The starting design was a 76-residue minibinder with three helices, modelled against cytochrome c551 from Sulfuriferula.

Target sequence: MKMTFKIIAATCLTLSLNAHAETGMSMAQKNACMTCHSVEKKIVGPAFMDVSSKYRTELSSMVFKKPADKVTAENAIEDKLVEKVQKGGSGVWGEIPMPPHPQAKVGDLHVIVKWILSLK

Starting binder sequence: PDPKILDLIAKELEKNASLEHLLNAAEELYEDIIDLAAFIAEEDEEDEEKREEYEEALEFRIVMYEVLLEAIKKAQ

Predicted structure:
């Protein structure tokens, strides 16, 4: 009896773990980001690996007195990119504008941008 | 959308995108168009400026879809 309940509880836990939150890539696909982007290759906009490399280099050039200052800078980059996706525009990567996504949920954009920034 | 920007997009797609990429992109964009159109219809936004912003975003997607279809035709 007790062993049977433990097996059921363990099964429920593993099923919950396997039902992971939607990944940043699948959210990017759902929002049609891959029309103009890919992970490794430039299409119309920059490759996502080039985006992450740019901001990693930017962070490495900064001098932080406290560890919390680095976290603040990382969050500011994330917030800036989320806003860029919402509003669209051009400039940093060239003259072709990224179209706006005014309907996109802010939380979803944070997941996408975090995933992009994690690419190495 | 500016015809010169659309021409630049078409040239970048022709230069950089494989047929497989174009086919996947067209499928994704089509679903995004349907989702945005449904969002606009359901939201019934009263702010006229905001409604125009959503409709412009939808129009751009529709025009992009046409650019993708032409790029697919050229790649075949």
């Amino acid at each position: 009896m007790k062993m049977t309940f433990k097996i059921i509880a363990a099964t429920c836990l593993t099923l919950s773990l396997n039902a992971h939150a939607e990944t940043g890539m699948s959210m990017a696909q759902k929002n049609a980001c891959m029309t103009c982007h890919s992970v490794e290759k430039k299409i119309v906009g920059p490759a996502f690996m080039d985006v992450s490399s740019k901001y990693r280099t930017e962070l490495s050039s900064m001098v932080f007195k406290k560890p919390a200052d680095k976290v603040t800078a990382e969050n500011a980059i994330e917030d800036k990119l989320v806003e860029k996706v919402q509003k669209g525009g051009s400039g940093v990567w060239g003259e072709i504008p990224m179209p706006p996504h005014p309907q996109a949920k802010v939380g979803d954009l944070h997941v996408i941008v975090k995933w992009i920034l994690s690419l190495k | 959308p500016d015809p010169k920007i659309l021409d630049l997009i078409a040239k970048e797609l022709e230069k950089n995108a494989s047929l497989e990429h174009l086919l996947n992109a067209a499928e994704e964009l089509y679903e995004d168009i349907i989702d945005l159109a449904a969002f606009i219809a359901e939201e019934d936004e009263e702010d006229e400026e905001k409604r125009e912003e959503y409709e412009e975003a939808l129009e751009f997607r529709i025009v992009m879809y046409e650019v993708l279809l032409e790029a697919i035709k050229k790649a075949q």

The binder's helix 1 lay against target Lys41 to Val44 and Glu95 to Pro97. Helix 2 ran along the short target helix around Ala32, Met34 and Thr35 and reached Gln103, while helix 3 rested on target Pro99 and Pro102. Nothing here was measured: the structures and binding outcomes are all computed predictions.

## Trial 1: Glu53Asp

Think of Glu53Asp as a neutral substitution for predicted binding. Glu53, on binder helix 3, only grazed target Pro102, and the shorter aspartate made no lasting contact, so there was probably little to lose. The starting design remained the running best.

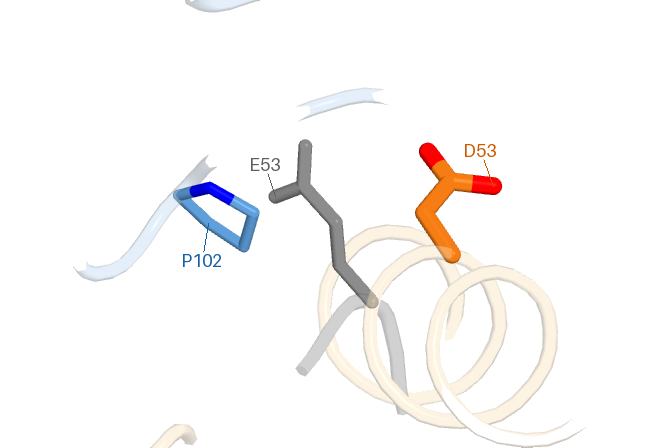
Glu53Asp near target Pro102, with the old side chain in gray, the new one in orange and target residues in blue. Throughout, dashed lines are the polar contacts of just the one model drawn; the text counts only contacts that most of the models share.

## Trial 2: Glu12Ala, Ala25Gly, Val63Ala

Glu12Ala, Ala25Gly and Val63Ala in the binder strengthened predicted binding. On helix 1, Ala12 gave up the glutamate's salt bridge to target Lys42 but still touched target Val44. On helix 2, Ala25 had rested against target Thr35, whereas Gly25 hydrogen-bonded to it through the backbone, perhaps because losing the methyl group allowed a closer approach. Position 63 made no steady target contact either way. No single substitution could be credited, and all three were carried forward.

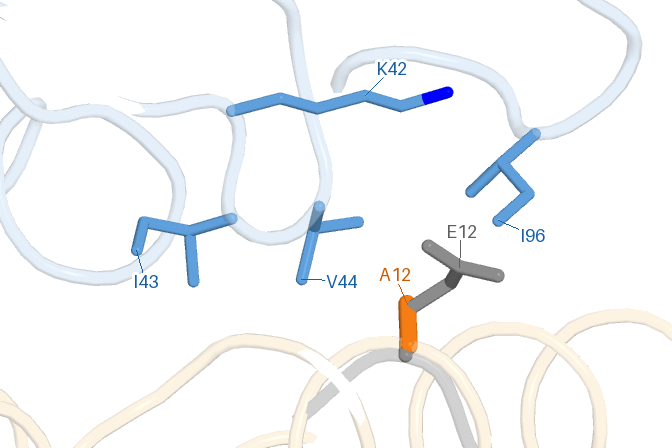
Glu12Ala beside target Lys42, Ile43, Val44 and Ile96.

## Trial 3: Leu8Glu, His21Arg, Asp32Arg

Let's talk about Leu8Glu, His21Arg and Asp32Arg. Together they hurt predicted binding badly. Glu8 kept the leucine's contact with target Ile96 but lost target Glu95. His21 had hydrogen-bonded to the backbone of target Met34 and Thr35, while Arg21 bonded to Met34 and His37. Arg32 moved from target Ala32 to Lys30 and Asn31, and binder Gly25 lost its bond to target Thr35. The long arginines may have unseated helix 2, though the glutamate could share the blame. The running best stood.

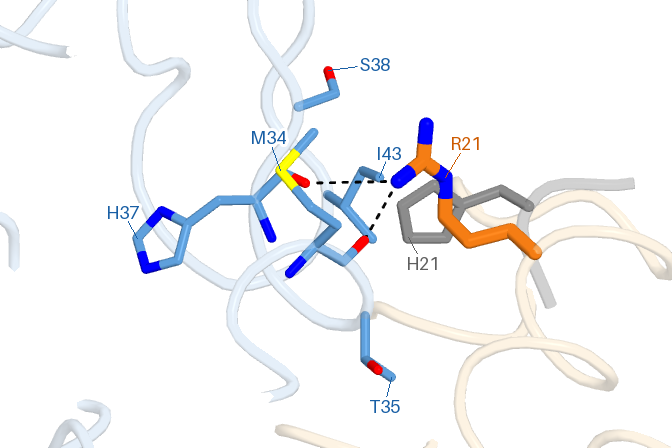
His21Arg among target Met34, Thr35, His37, Ser38 and Ile43.

## Trial 4: Leu6Met

In the computational screen, Leu6Met was predicted to strengthen binding. Neither side chain at this helix 1 position held a target contact. The gains came on helix 3, where binder Ala57 met target Pro100, Phe60 met target Pro97, and Met64 met target Cys36. The flexible methionine may have let the helices settle differently. This became the running best.

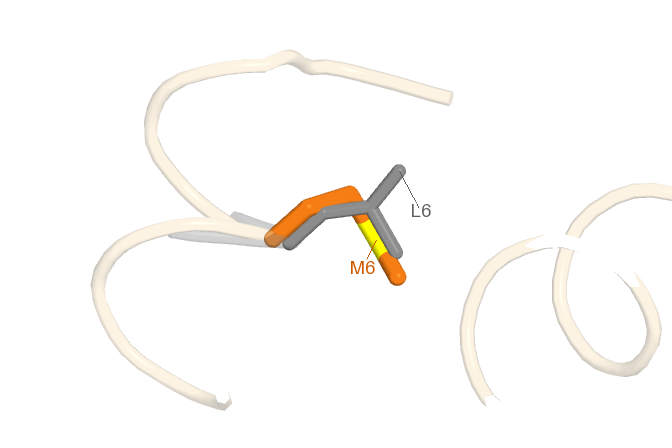
Leu6Met, with no target residue close enough to draw.

## Trial 5: Ala12Leu, Arg61Tyr

Model output for Ala12Leu with Arg61Tyr: essentially unaltered binding. Leu12 touched target Val44 just as alanine had. On helix 3, Tyr61 kept the arginine's hydrogen bond to the backbone of target Pro100, leaned on target Pro99 and bonded to target Gln103. Losses elsewhere, including binder Glu28's bond to target Met34, may have offset those additions. Neither substitution was kept.

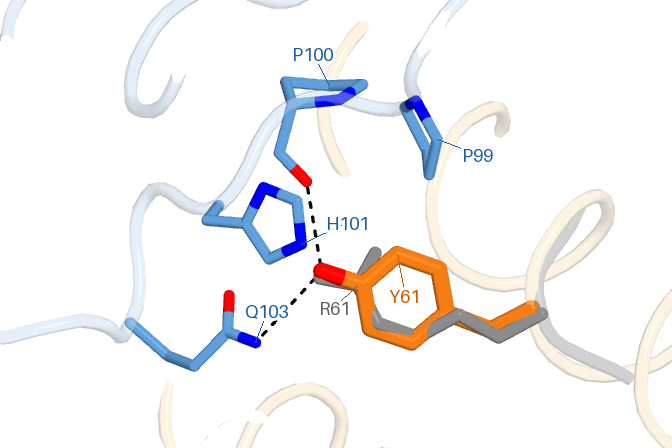
Arg61Tyr beside target Pro99, Pro100, His101 and Gln103.

## Trial 6: Lys4Ile, Glu28Asp, Asp32Gln

Think of Lys4Ile, Glu28Asp and Asp32Gln as a neutral set for predicted binding. Ile4 lost the lysine's faint contact with target Glu95. Glu28 had hydrogen-bonded to the backbone of target Met34 and Thr35, which the shorter Asp28 only brushed. Gln32 traded the aspartate's bond to target Gln103 for one to the backbone of target Asn31, and binder Arg61 gained a bond to target His101. The new bonds may have compensated for the old. The running best was unchanged.

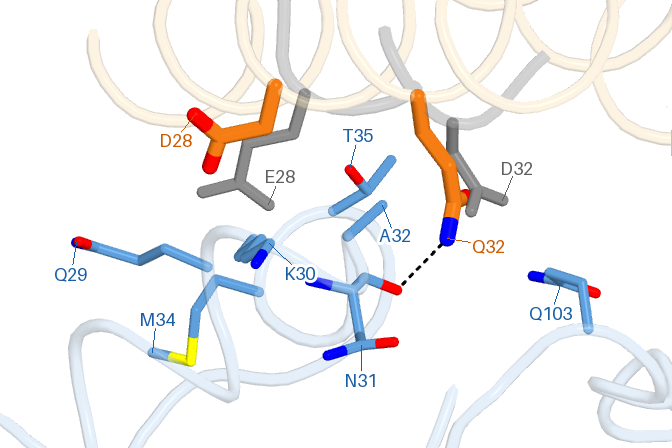
Glu28Asp and Asp32Gln near target Gln29, Asn31, Ala32, Met34, Thr35 and Gln103.

## Trial 7: Leu8Val, Leu29Met, Asp32Asn

Leu8Val, Leu29Met and Asp32Asn in the binder weakened predicted binding. The smaller Val8 retained target Ile96 but no longer reached Glu95. Met29 settled against target Thr35, which leucine had only skimmed, and Asn32 lost the bond to target Gln103. Binder Phe60 and Met64 also parted from target Pro97 and Cys36. The losses plausibly outweighed the gains, and the set was dropped.

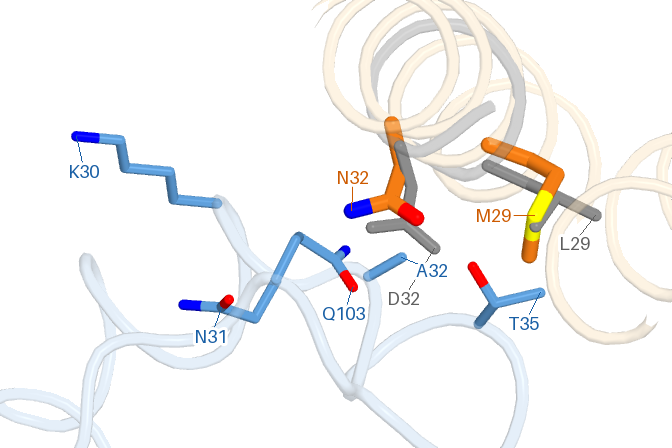
Asp32Asn and Leu29Met near target Asn31, Ala32, Thr35 and Gln103.

## Trial 8: Lys4Arg, Met64Arg

Let's talk about Lys4Arg and Met64Arg. The pair severely hurt predicted binding, and the binder could not be placed reliably. Lys4 had hardly touched target Glu95, whereas Met64 had lain against target Cys36. Forcing a charge into that nonpolar contact seemed the likelier cause, although it was not tested alone. The running best stood.

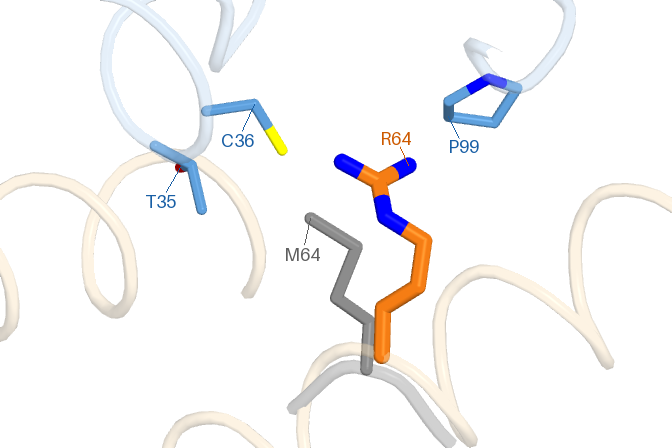
Met64Arg laid onto the earlier design's pose, near target Thr35, Cys36 and Pro99.

## Trial 9: Leu29Glu

In the screen, Leu29Glu was predicted to weaken binding. Leu29, on helix 2, had only light contact with target Ala32 and Thr35. Glutamate added a hydrogen bond to Thr35, but binder Asn16 lost target Lys42 and Met64 lost target Cys36. One bond may not have repaid the cost of partly burying a charge. The substitution was not kept.

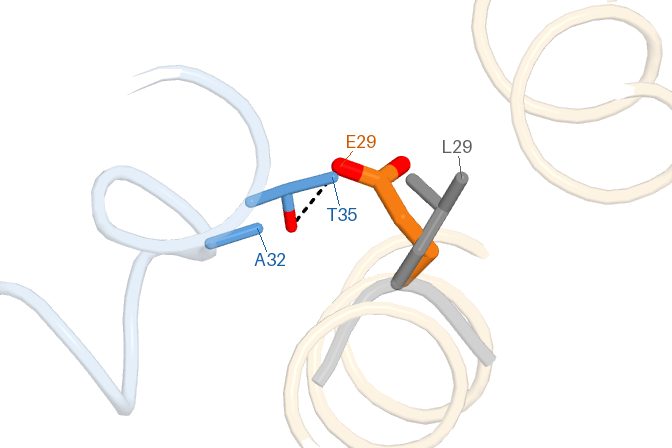
Leu29Glu beside target Ala32 and Thr35.

## Trial 10: Leu8Val, Ala17Phe

Model output for Leu8Val with Ala17Phe: greatly impaired binding, with no dependable placement on the target. Leu8 had covered target Glu95 and Ile96, while Ala17, in the loop after helix 1, just reached target Ile43. Val8 had still allowed docking in trial 7, so I suspect the phenylalanine ring was too bulky here. Both were discarded.

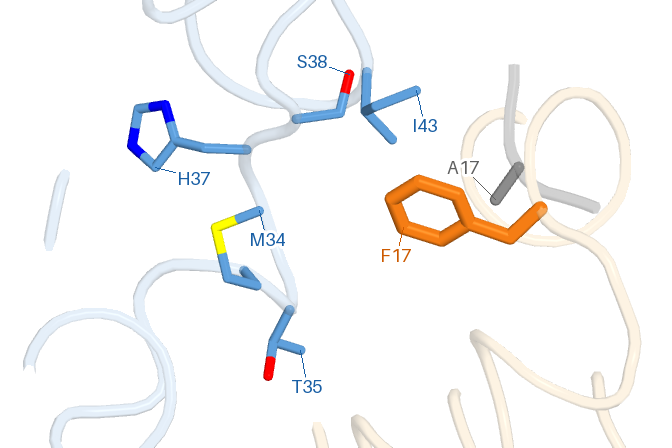
Ala17Phe near target Met34, Thr35, His37, Ser38 and Ile43.

## Trial 11: Ile9Leu, Tyr54Met, Phe60Val

Think of Ile9Leu, Tyr54Met and Phe60Val as a major downgrade to predicted binding. Ile9 had sat against target Val44 and Ile96, Tyr54 against target Pro102, and Phe60 against target Pro97 and Pro99. The variant had no convincing bound arrangement. Aromatic rings pack well on prolines, and removing two while reshaping position 9 may have been too much at once. The running best stood.

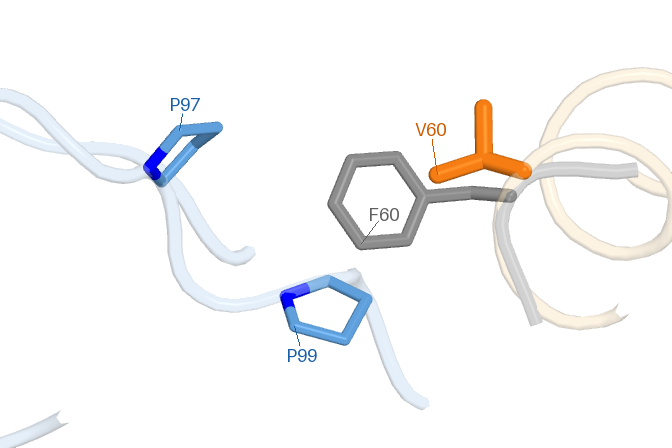
Phe60Val laid onto the earlier design's pose, beside target Pro97 and Pro99.

## Trial 12: Glu28Leu

Glu28Leu in the binder sharply weakened predicted binding and left its placement uncertain. Glu28 had touched target Gln29 and Ala32 while hydrogen-bonding to the backbone of Met34 and Thr35. Since aspartate was tolerated in trial 6 without those bonds, their loss was probably not the whole story. More likely, a branched, nonpolar side chain suited this polar backbone patch poorly. Glu28 stayed.

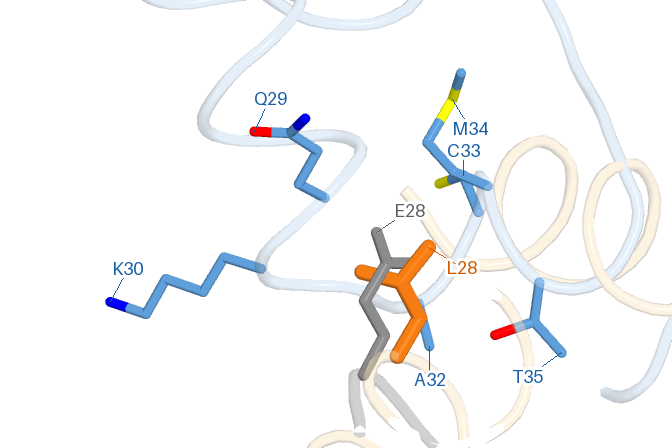
Glu28Leu laid onto the earlier design's pose, near target Gln29, Ala32, Met34 and Thr35.

## Trial 13: Leu13Ala, Phe60Val

Let's talk about Leu13Ala and Phe60Val. They left predicted binding about the same. Ala13 kept only a trace of the leucine's contact with target Val44, and Val60 held target Pro99 but lost Pro97. Binder Glu53 and Ala57 gained contact with target Pro102, perhaps compensating. This suggested that Phe60Val alone did not explain trial 11. Neither substitution was carried forward.

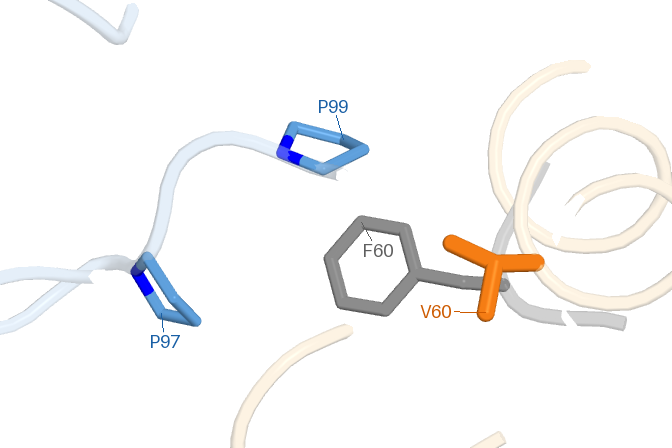
Phe60Val beside target Pro97 and Pro99.

## Trial 14: Ile5Pro

In the screen, Ile5Pro was predicted to weaken binding drastically, with no trustworthy docking. Ile5 had rested on target Pro97. Proline has less reach and lacks a backbone NH, so it may have both removed that contact and distorted the start of helix 1. The running best kept Ile5.

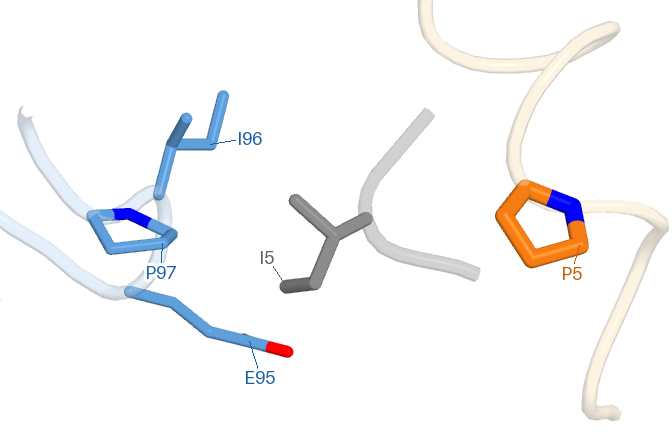
Ile5Pro laid onto the earlier design's pose, near target Glu95, Ile96 and Pro97.

## Trial 15: Glu43Thr, Glu66Asp

Model output for Glu43Thr with Glu66Asp: improved binding. Binder position 43 lay in a loop and position 66 on helix 3, and neither held a target contact before or after. The contacts therefore did not explain the gain. Both substitutions joined the running best.

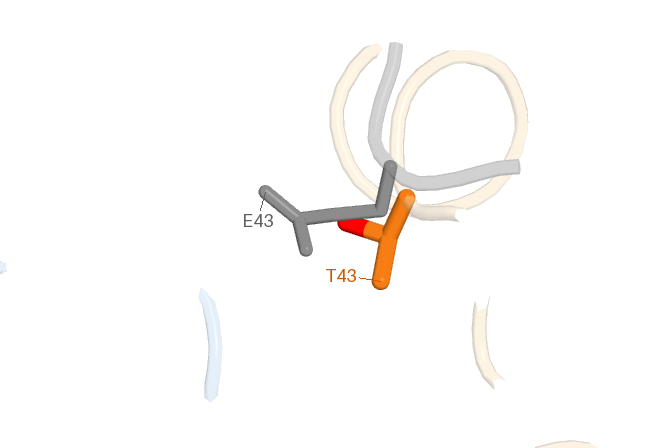
Glu43Thr, with no target residue close enough to draw.

## Trial 16: Asp32Asn

Think of Asp32Asn as a downgrade to predicted binding. Asparagine still touched target Ala32, but swapped the bond to target Gln103 for one to the backbone of target Lys30. Binder Leu36 and Phe39 also lost target Pro102. Glutamine had been tolerated in trial 6, so the cause may have been a shift in helix 2 rather than lost charge alone. Asp32 stayed.

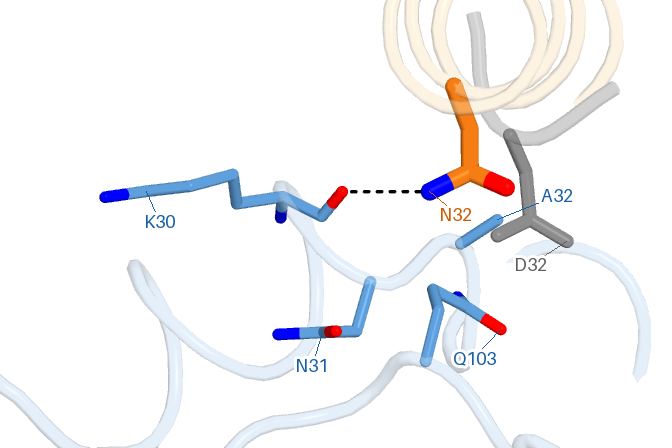
Asp32Asn near target Lys30, Asn31, Ala32 and Gln103.

## What this target wants

The best design overall came from trial 15 and was predicted to bind far better than the start, with a confidently modelled interface. It carried Leu6Met, Glu12Ala, Ala25Gly, Glu43Thr, Val63Ala and Glu66Asp.

Final binder sequence: PDPKIMDLIAKALEKNASLEHLLNGAEELYEDIIDLAAFIAETDEEDEEKREEYEEALEFRIAMYDVLLEAIKKAQ

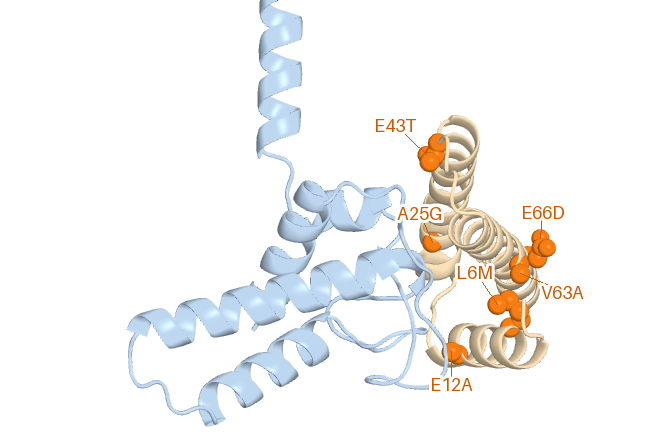
The final complex, with the target in pale blue, the binder in pale orange and side chains that differ from the start as orange spheres.

The predictions favored nonpolar packing from binder Ile5, Leu8 and Ile9 on target Val44, Ile96 and Pro97, and from Met64 on target Cys36. Binder Leu36, Phe39, Tyr54 and Phe60 covered the target's proline-rich loop, though smaller residues were tolerated at 13 and 60 together, and position 12 needed no salt bridge.

For the polar contacts, they favored binder Asn16, His21 and Arg61 bonding to target backbone, a tiny Gly25 beside target Thr35, an acidic residue at 28, and aspartate over asparagine at 32. They argued against proline at 5, leucine at 28 and glutamate at 29. Less certainly, because these came with other substitutions, they disfavored bulk at 17, glutamate at 8, and arginine at 21, 32 or 64.